# Designing a minibinder against UPF0235 protein TCELL_1309

How can a small helical protein hold on to a surface rich in charge? The site on UPF0235 protein TCELL_1309, from Thermogladius, mixed flexible arginines with small nonpolar side chains and exposed backbone. Covering such a surface displaces water, so buried polar groups need new partners. All structures and binding effects here were computed and may be mistaken.

Target sequence: MKVWDAMPRLEDVIRRNLENSSRGVILNIIVQPGSPTEGLVIEGNELVFQTVEPEGRGRENAALVRYLSKNLNIPVSKIDIVYGTRERYKRVLLMDINEERLITLLSRILAWPGEGR

Starting 88-residue minibinder: MSKEEKKQKIVEKFDPKGDEAFKRLMALGERIEAKGETEKMRKWYRLYNIFVWVIAYYDEYEETGDEKALKAFLKLNKKFLKELKKLQ

In silico complex, binder last:
Amino acid sequence: MKVWDAMPRLEDVIRRNLENSSRGVILNIIVQPGSPTEGLVIEGNELVFQTVEPEGRGRENAALVRYLSKNLNIPVSKIDIVYGTRERYKRVLLMDINEERLITLLSRILAWPGEGR
Amino acid sequence: MSKEEKKQKIVEKFDPKGDEAFKRLMALGERIEAKGETEKMRKWYRLYNIFVWVIAYYDEYEETGDEKALKAFLKLNKKFLKELKKLQ
């Protein structure tokens, strides 16, 4: 897959799953627990975070927050689950980042799987 | 007991898989939701996120040995337990 052929499609899916707020950006994301791998993928028009962590007891949410913190360079304490504490569909507030920066970072992760590990 | 020994005991006793404080947090959330107490529910969501951060910093420290992660874990775990008592 050529990077420039994929970037507009990746950005379109990402933008569909972002919402601006006064304190940062809200990311809509599906969590897929109990996966053999960890990473971010696109499935249809959704962003999916795969984690080896099991569902429940906050494990999958902590894995998501750690992953986003590492790959977006945002402190863990600046990442809030604002919806879907028990559901696979989640809304996550990412503080101290703007939408365009987030699109750039997420596009790189999705274009180059395995670099964001 | 020295300050350093107390910190080490907190880390050694923390078990995210079987944590009793987390079980109490979730039961509390169910009661608040059932009663429709909107302001308490908002405080519960903040407390839930503090606990998610506690797990994340614990896992970071266990994986990497990062002392900043340990410091954050200890501070937030203490805050979590204090706020859990207040919300009950």

The binder's first helix faced the target's loop arginines, while its second lay across a target helix and the neighboring strand. Each variant was built on the best design so far, called the template, and compared with it.

## Variant 1

Pro16Lys in helix 1 and Trp53Lys in helix 2 left the score about level, and the template stayed. Position 16 lost its contact with target Arg59. Like tryptophan, Lys53 lay against target Val76 and Ser77 and hydrogen-bonded to the Ile79 backbone. It gave up the bond to Val76 but paired with target Asp80, which may have compensated.

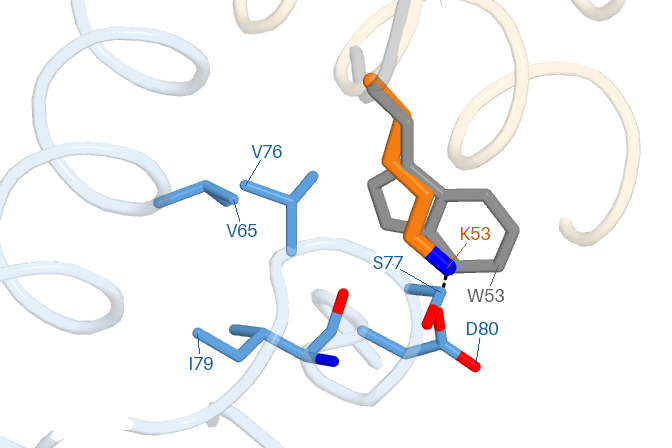
Trp53Lys beside target Val76, Ser77, Ile79 and Asp80, with the old side chain gray, the new one orange and target residues blue. Each close-up shows one of several predicted models, with close polar atoms joined by dashes; some don't hold up in repeat predictions, and the text doesn't count them.

## Variant 2

Tyr45Trp, Tyr48Phe and Glu63Gln, all in helix 2, were far inferior by the score, with no reliable pose. Both tyrosines had touched target Thr85, Tyr48 had hydrogen-bonded to target Asn61, and Glu63 had paired with target Arg66. Losing the hydroxyl, losing the charge or enlarging a ring could each have contributed.

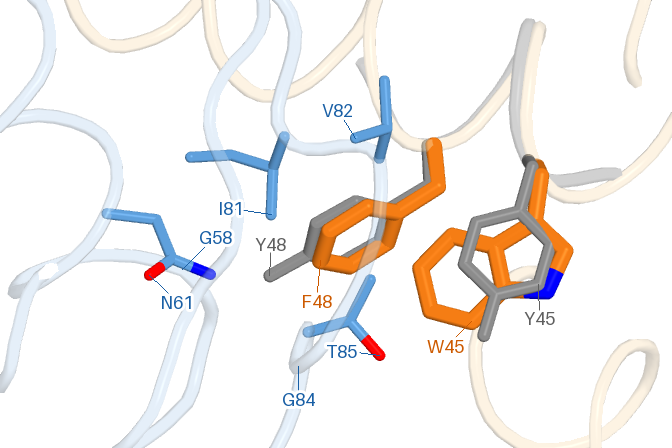
Tyr48Phe and Tyr45Trp, laid onto the template's pose, near target Asn61 and Thr85.

## Variant 3

Asn49Leu with Asp59Glu, both in helix 2, scored as far inferior. Asn49 had hydrogen-bonded to the backbone of target Ile81, which a leucine side chain cannot do, and Leu49 touched only Asp80. The longer Glu59 lost the contacts with target Arg59 and Arg66 and approached the like-charged target Glu53. Either change could have been costly.

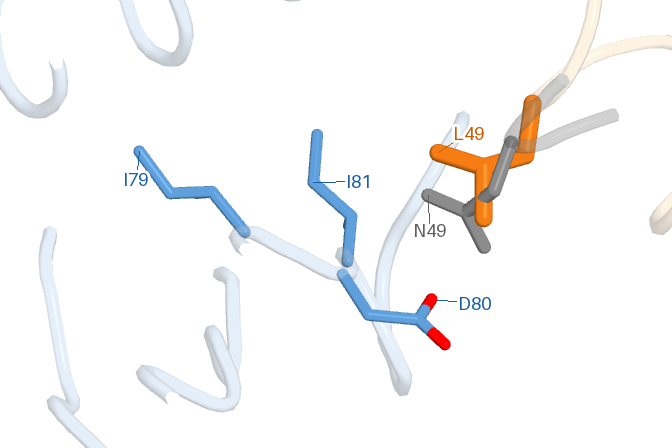
Asn49Leu beside target Ile79, Asp80 and Ile81.

## Variant 4

The score was far inferior for Phe22Leu in helix 1 with Trp53Thr in helix 2. Leu22 still rested on target Arg57. Thr53 touched only target Val76, losing Ser77 and both backbone hydrogen bonds. Threonine was probably too short to reach a backbone that tryptophan and lysine both reached.

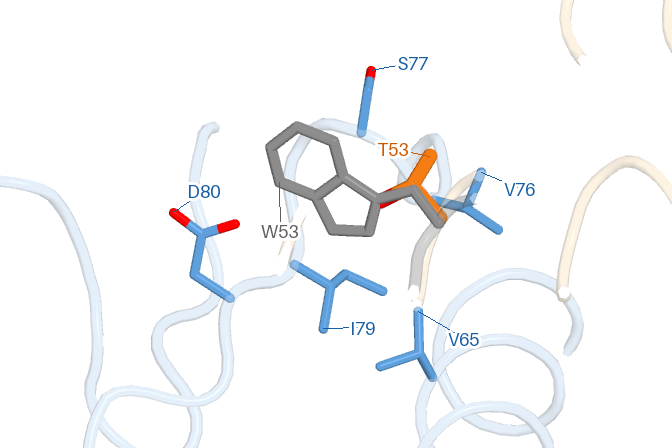
Trp53Thr near target Val76, Ser77 and Ile79.

## Variant 5

Pro16Asn and Phe22Trp in helix 1, with Tyr45Phe in helix 2, scored much like the template, which was retained. Asn16 let go of target Arg59, while Trp22 covered target Gly58 as well as Arg57. Phe45 kept the contact with target Thr85, suggesting that the ring mattered more here than the hydroxyl.

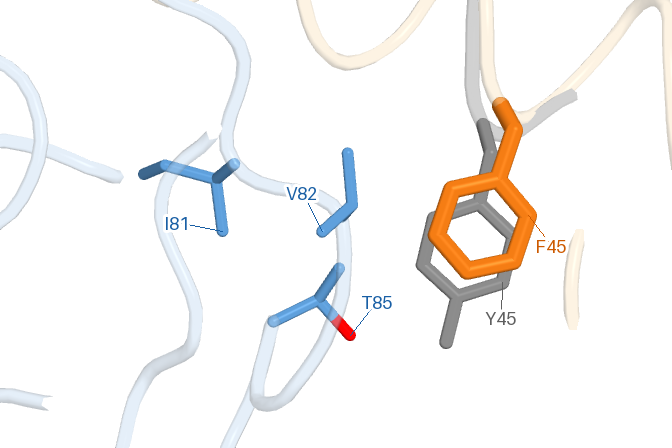
Tyr45Phe beside target Ile81, Val82 and Thr85.

## Variant 6

Lys17Glu in helix 1 and Val52Glu in helix 2 made a far inferior variant that could not be placed confidently. Lys17 had formed a backbone hydrogen bond with target Arg57, but variants 1 and 5 had lost it without evident harm. Val52 had nestled among target Asn61, Ala62 and Val65, so burying a charge there was the likelier problem.

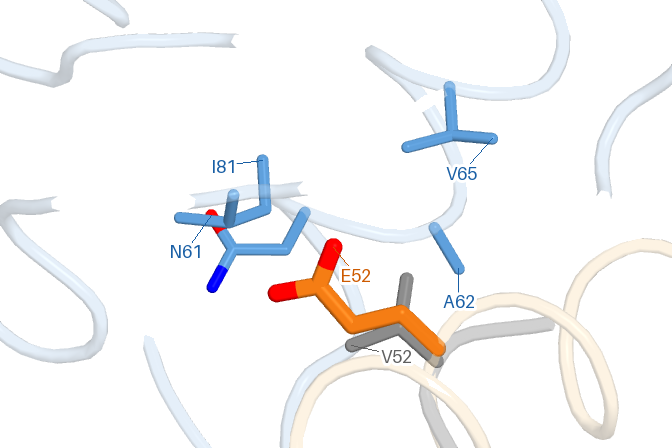
Val52Glu, laid onto the template's pose, among target Asn61, Ala62 and Val65.

## Variant 7

Gly18Ser in helix 1, with Tyr48Thr and Asn49Asp in helix 2, was far inferior by the score and yielded no dependable complex. Gly18 had only grazed target Arg57. Threonine probably lacked tyrosine's reach toward target Asn61. Aspartate removed the hydrogen-bond donor near the target's Ile81 backbone and brought negative charge toward its Asp80.

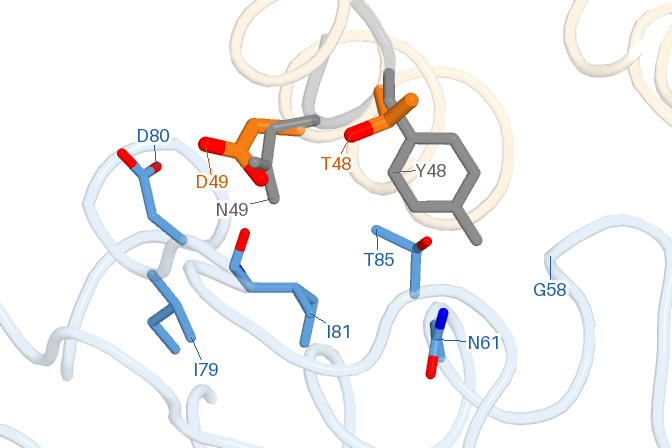
Asn49Asp and Tyr48Thr, laid onto the template's pose, near target Asn61, Asp80 and Ile81.

## Variant 8

Combining Phe22Leu in helix 1 with Val52Gly and Asp59Val in helix 2 gave a far inferior score and an uncertain pose. The original residues had met target Arg57, the patch around Ala62, and Arg59 and Arg66, respectively. Glycine would empty that patch and could loosen the helix, while valine could not form Asp59's salt bridge.

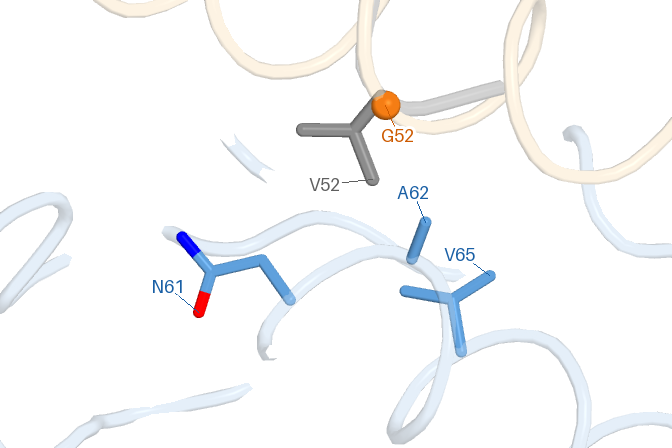
Val52Gly, laid onto the template's pose, facing target Asn61, Ala62 and Val65.

## Variant 9

Two helix 2 replacements, Val52Ser and Glu60Asp, proved far inferior. Asp60 preserved the salt bridge to target Arg66. Ser52, however, kept only target Asn61, losing Ala62 and Val65, and binder Tyr48 lost its bond to Asn61. The small, polar serine was the more plausible cause.

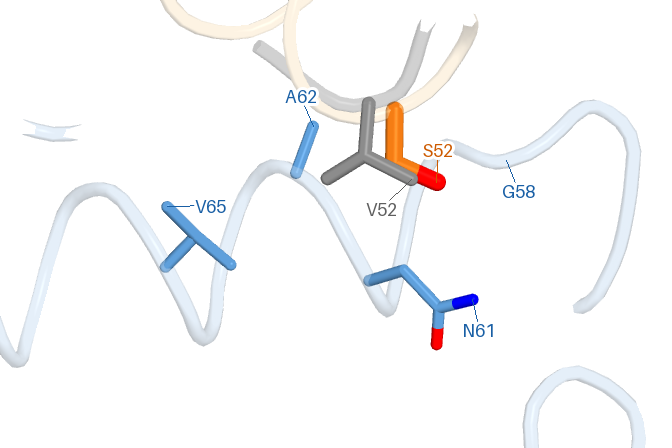
Val52Ser facing target Asn61, Ala62 and Val65.

## Variant 10

Phe22Gly in helix 1, with Trp53Lys and Ile55Phe in helix 2, made no appreciable difference to the score and was not adopted. Gly22 lost contact with target Arg57, though binder Asp19 gained a salt bridge to it. Lys53 again reached target Ile79 and Asp80. Phe55 leaned on target Arg59 instead of Gly58 and Ala62, so that position appeared to have room.

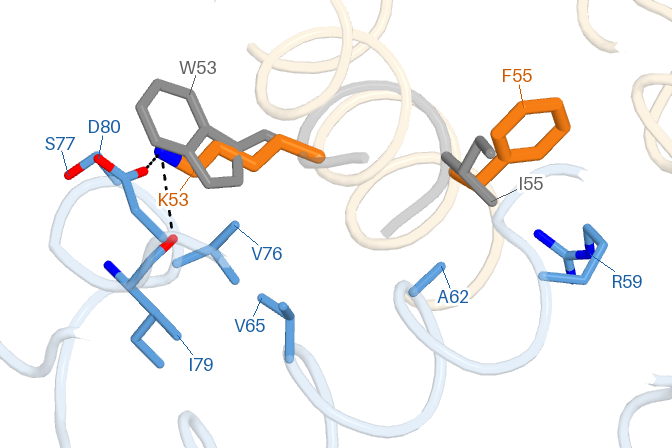
Trp53Lys and Ile55Phe near target Arg59, Ala62, Ile79 and Asp80.

## Variant 11

With Ala56Gln and Glu60Gln in helix 2, the variant was far inferior and its placement unresolved. Ala56 had fitted against target Arg66 and Val76, where glutamine may have been too large. Neutralizing Glu60 also removed a charged partner for that arginine.

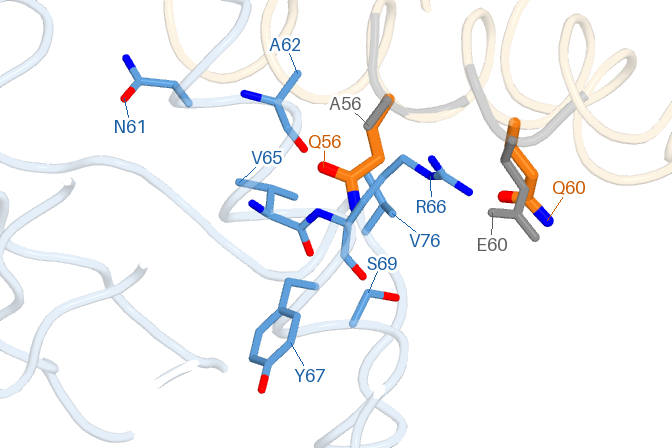
Ala56Gln and Glu60Gln, laid onto the template's pose, near target Arg66 and Val76.

## Variant 12

Ala56Phe and Glu63Tyr in helix 2 were far inferior by the score. Phe56 still touched target Arg66 and Val76, but neighboring binder Trp53 lost its bond to the target's Ile79 backbone, perhaps through crowding. Tyr63 made no lasting contact in place of glutamate's salt bridge to Arg66.

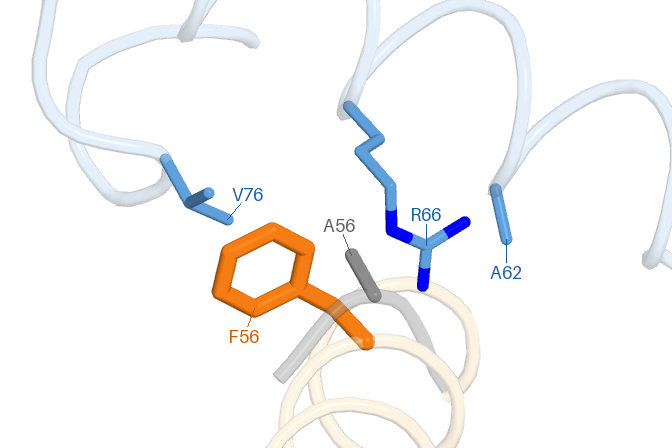
Ala56Phe beside target Ala62, Arg66 and Val76.

## Variant 13

Pro16Val in helix 1 with Glu63Asp in helix 2 was superior by the score and became the template. Val16 left target Arg59, and binder Lys17 lost its bond to target Arg57, which now paired with binder Asp19. The shorter Asp63 kept the salt bridge to target Arg66 and also packed against it. Binder Trp44 reached target Thr85. Neither replacement could be credited alone.

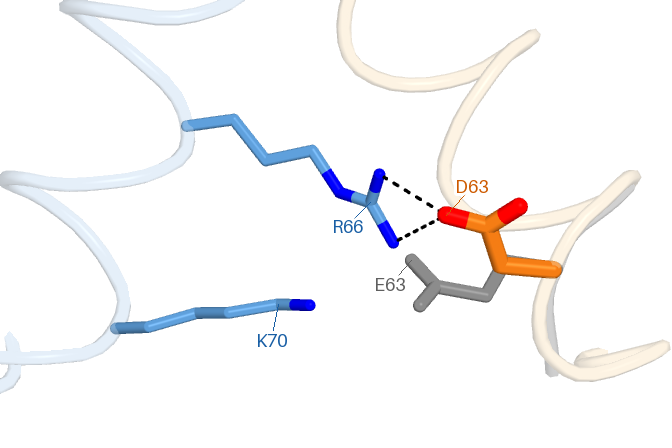
Glu63Asp near target Arg66 and Lys70.

## Variant 14

Ile55Leu and Asp63Glu in helix 2 were essentially even with the template, which stood. Leu55 kept target Gly58 and Ala62 but lost Arg59, while Glu63 held both kinds of contact with target Arg66. Either acid seemed to serve, casting doubt on shortening as the reason for the preceding gain.

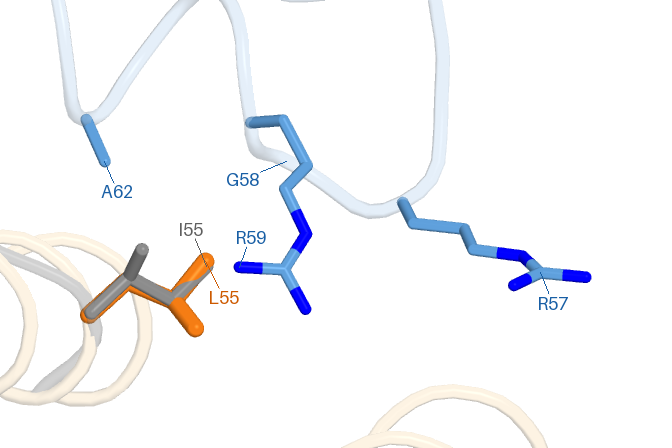
Ile55Leu near target Gly58, Arg59 and Ala62.

## Variant 15

Phe22Gly, Gly29Gln and Glu30Asp, all in helix 1, produced a superior score and were carried forward. Gly22 gave up packing on target Arg57 and Gly58, while binder Lys23 settled against Arg57. Gln29 hydrogen-bonded to target Thr85 and Arg86, where glycine had made no regular contact. Asp30 formed a salt bridge with Arg86, which Glu30 had only brushed in the template. These polar contacts plausibly explained the gain, although no replacement was isolated.

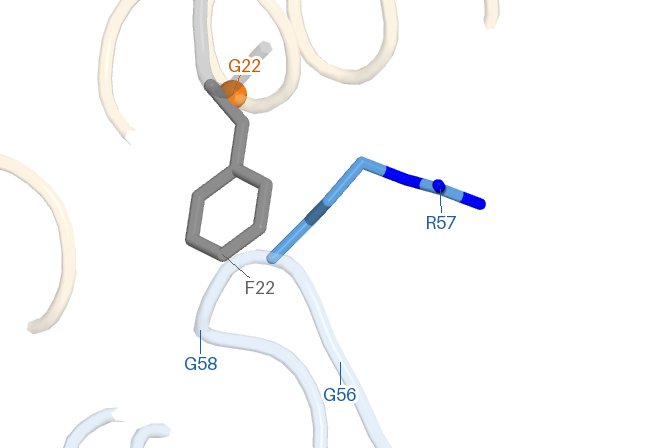
Phe22Gly beside target Gly56, Arg57 and Gly58.

## Variant 16

Lys23Leu in helix 1 and Arg46Gln in helix 2 scored about the same as the template and were set aside. Leu23 lay against target Arg57 as lysine had. Gln46 lost arginine's salt bridge to target Asp80, which suggested that this pair was dispensable.

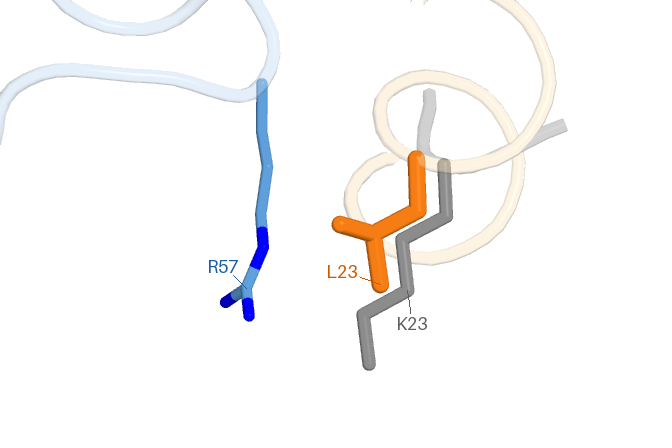
Lys23Leu beside target Arg57.

## Variant 17

Gly22Phe and Gln29Gly in helix 1, with Val52Lys in helix 2, were far inferior, leaving no trustworthy pose. The first two removed the donor to target Thr85 and Arg86 but merely restored residues from earlier templates. Suspicion therefore fell on Lys52, a long, charged side chain where valine had fitted against target Ala62 and Val65.

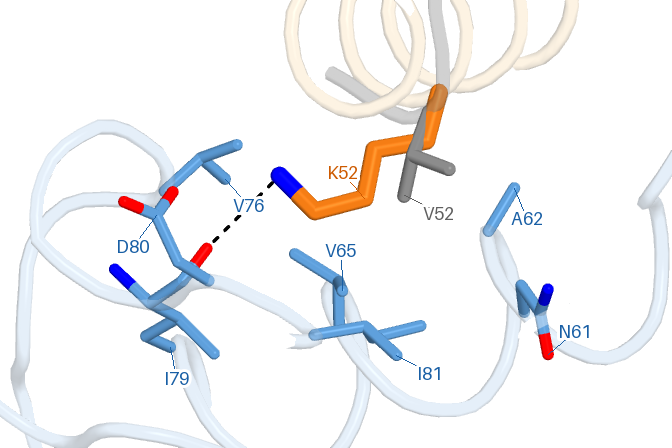
Val52Lys, laid onto the template's pose, among target Asn61, Ala62 and Val65.

## Variant 18

Ile55Glu with Asp59Glu in helix 2 was inferior by the score. Glu55 exchanged packing on target Gly58 and Ala62 for a salt bridge to Arg57. Glu59, like the template's aspartate, touched target Arg66 and sat near Glu53. The new ion pair apparently did not repay the lost nonpolar contact, though Glu59 may have shared the blame.

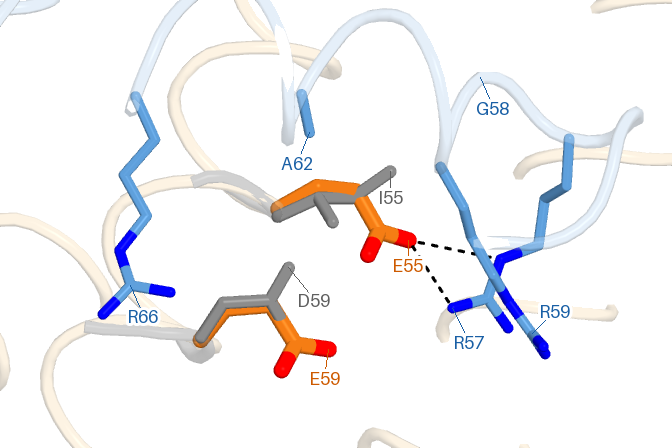
Ile55Glu and Asp59Glu near target Arg57, Gly58, Ala62 and Arg66.

## Variant 19

Thr38Glu, Trp53Lys and Ile55Leu in helix 2 left the score practically unchanged, so the template remained. Position 38 made no sustained target contact with either side chain. Lys53 again traded the bond to target Val76 for a salt bridge to Asp80, and Leu55 preserved the packing on target Gly58 and Ala62.

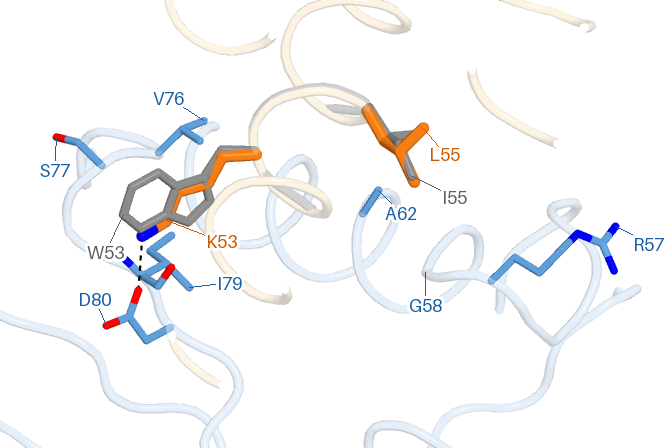
Trp53Lys and Ile55Leu near target Gly58, Ala62, Val76, Ile79 and Asp80.

## The final design

Variant 15 was the best overall, far superior to the start by the score and with a confidently predicted interface. It carried Pro16Val, Phe22Gly, Gly29Gln, Glu30Asp and Glu63Asp.

Final sequence: MSKEEKKQKIVEKFDVKGDEAGKRLMALQDRIEAKGETEKMRKWYRLYNIFVWVIAYYDEYEDTGDEKALKAFLKLNKKFLKELKKLQ

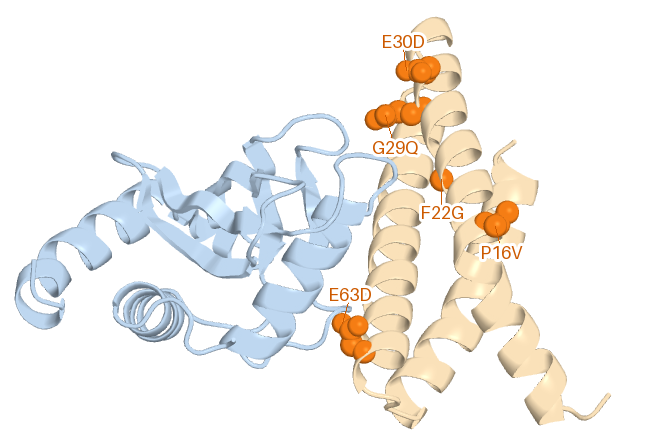
The final complex, with the target pale blue, the binder pale orange and side chains that differ from the start as orange spheres.

## What this target wants

The predictions favored a closely fitted center on binder helix 2, although replacements came in groups and individual roles remained inferences. Val52 suited target Ala62 and Val65, and every variant that replaced it was far inferior. Small Ala56 suited target Val76, while position 55 accepted isoleucine, leucine or phenylalanine.

Around that center, the predictions favored hydrogen-bond donors of the right reach: binder Tyr48 for target Asn61, Asn49 for the target's Ile81 backbone, and tryptophan or lysine at 53 for its Ile79 backbone. At the edges they favored acids at binder positions 60 and 63 for target Arg66, Asp19 for target Arg57, and Gln29 with Asp30 for the target's Thr85 and Arg86 loop.

The changes to avoid, by these predictions, were glycine or a polar or charged residue at binder position 52, bulk at 56, a short side chain at 53, loss of the donors at 48 and 49, and loss of the acids facing target Arg66. Variants that replaced binder Asp59 were also all inferior, even with glutamate.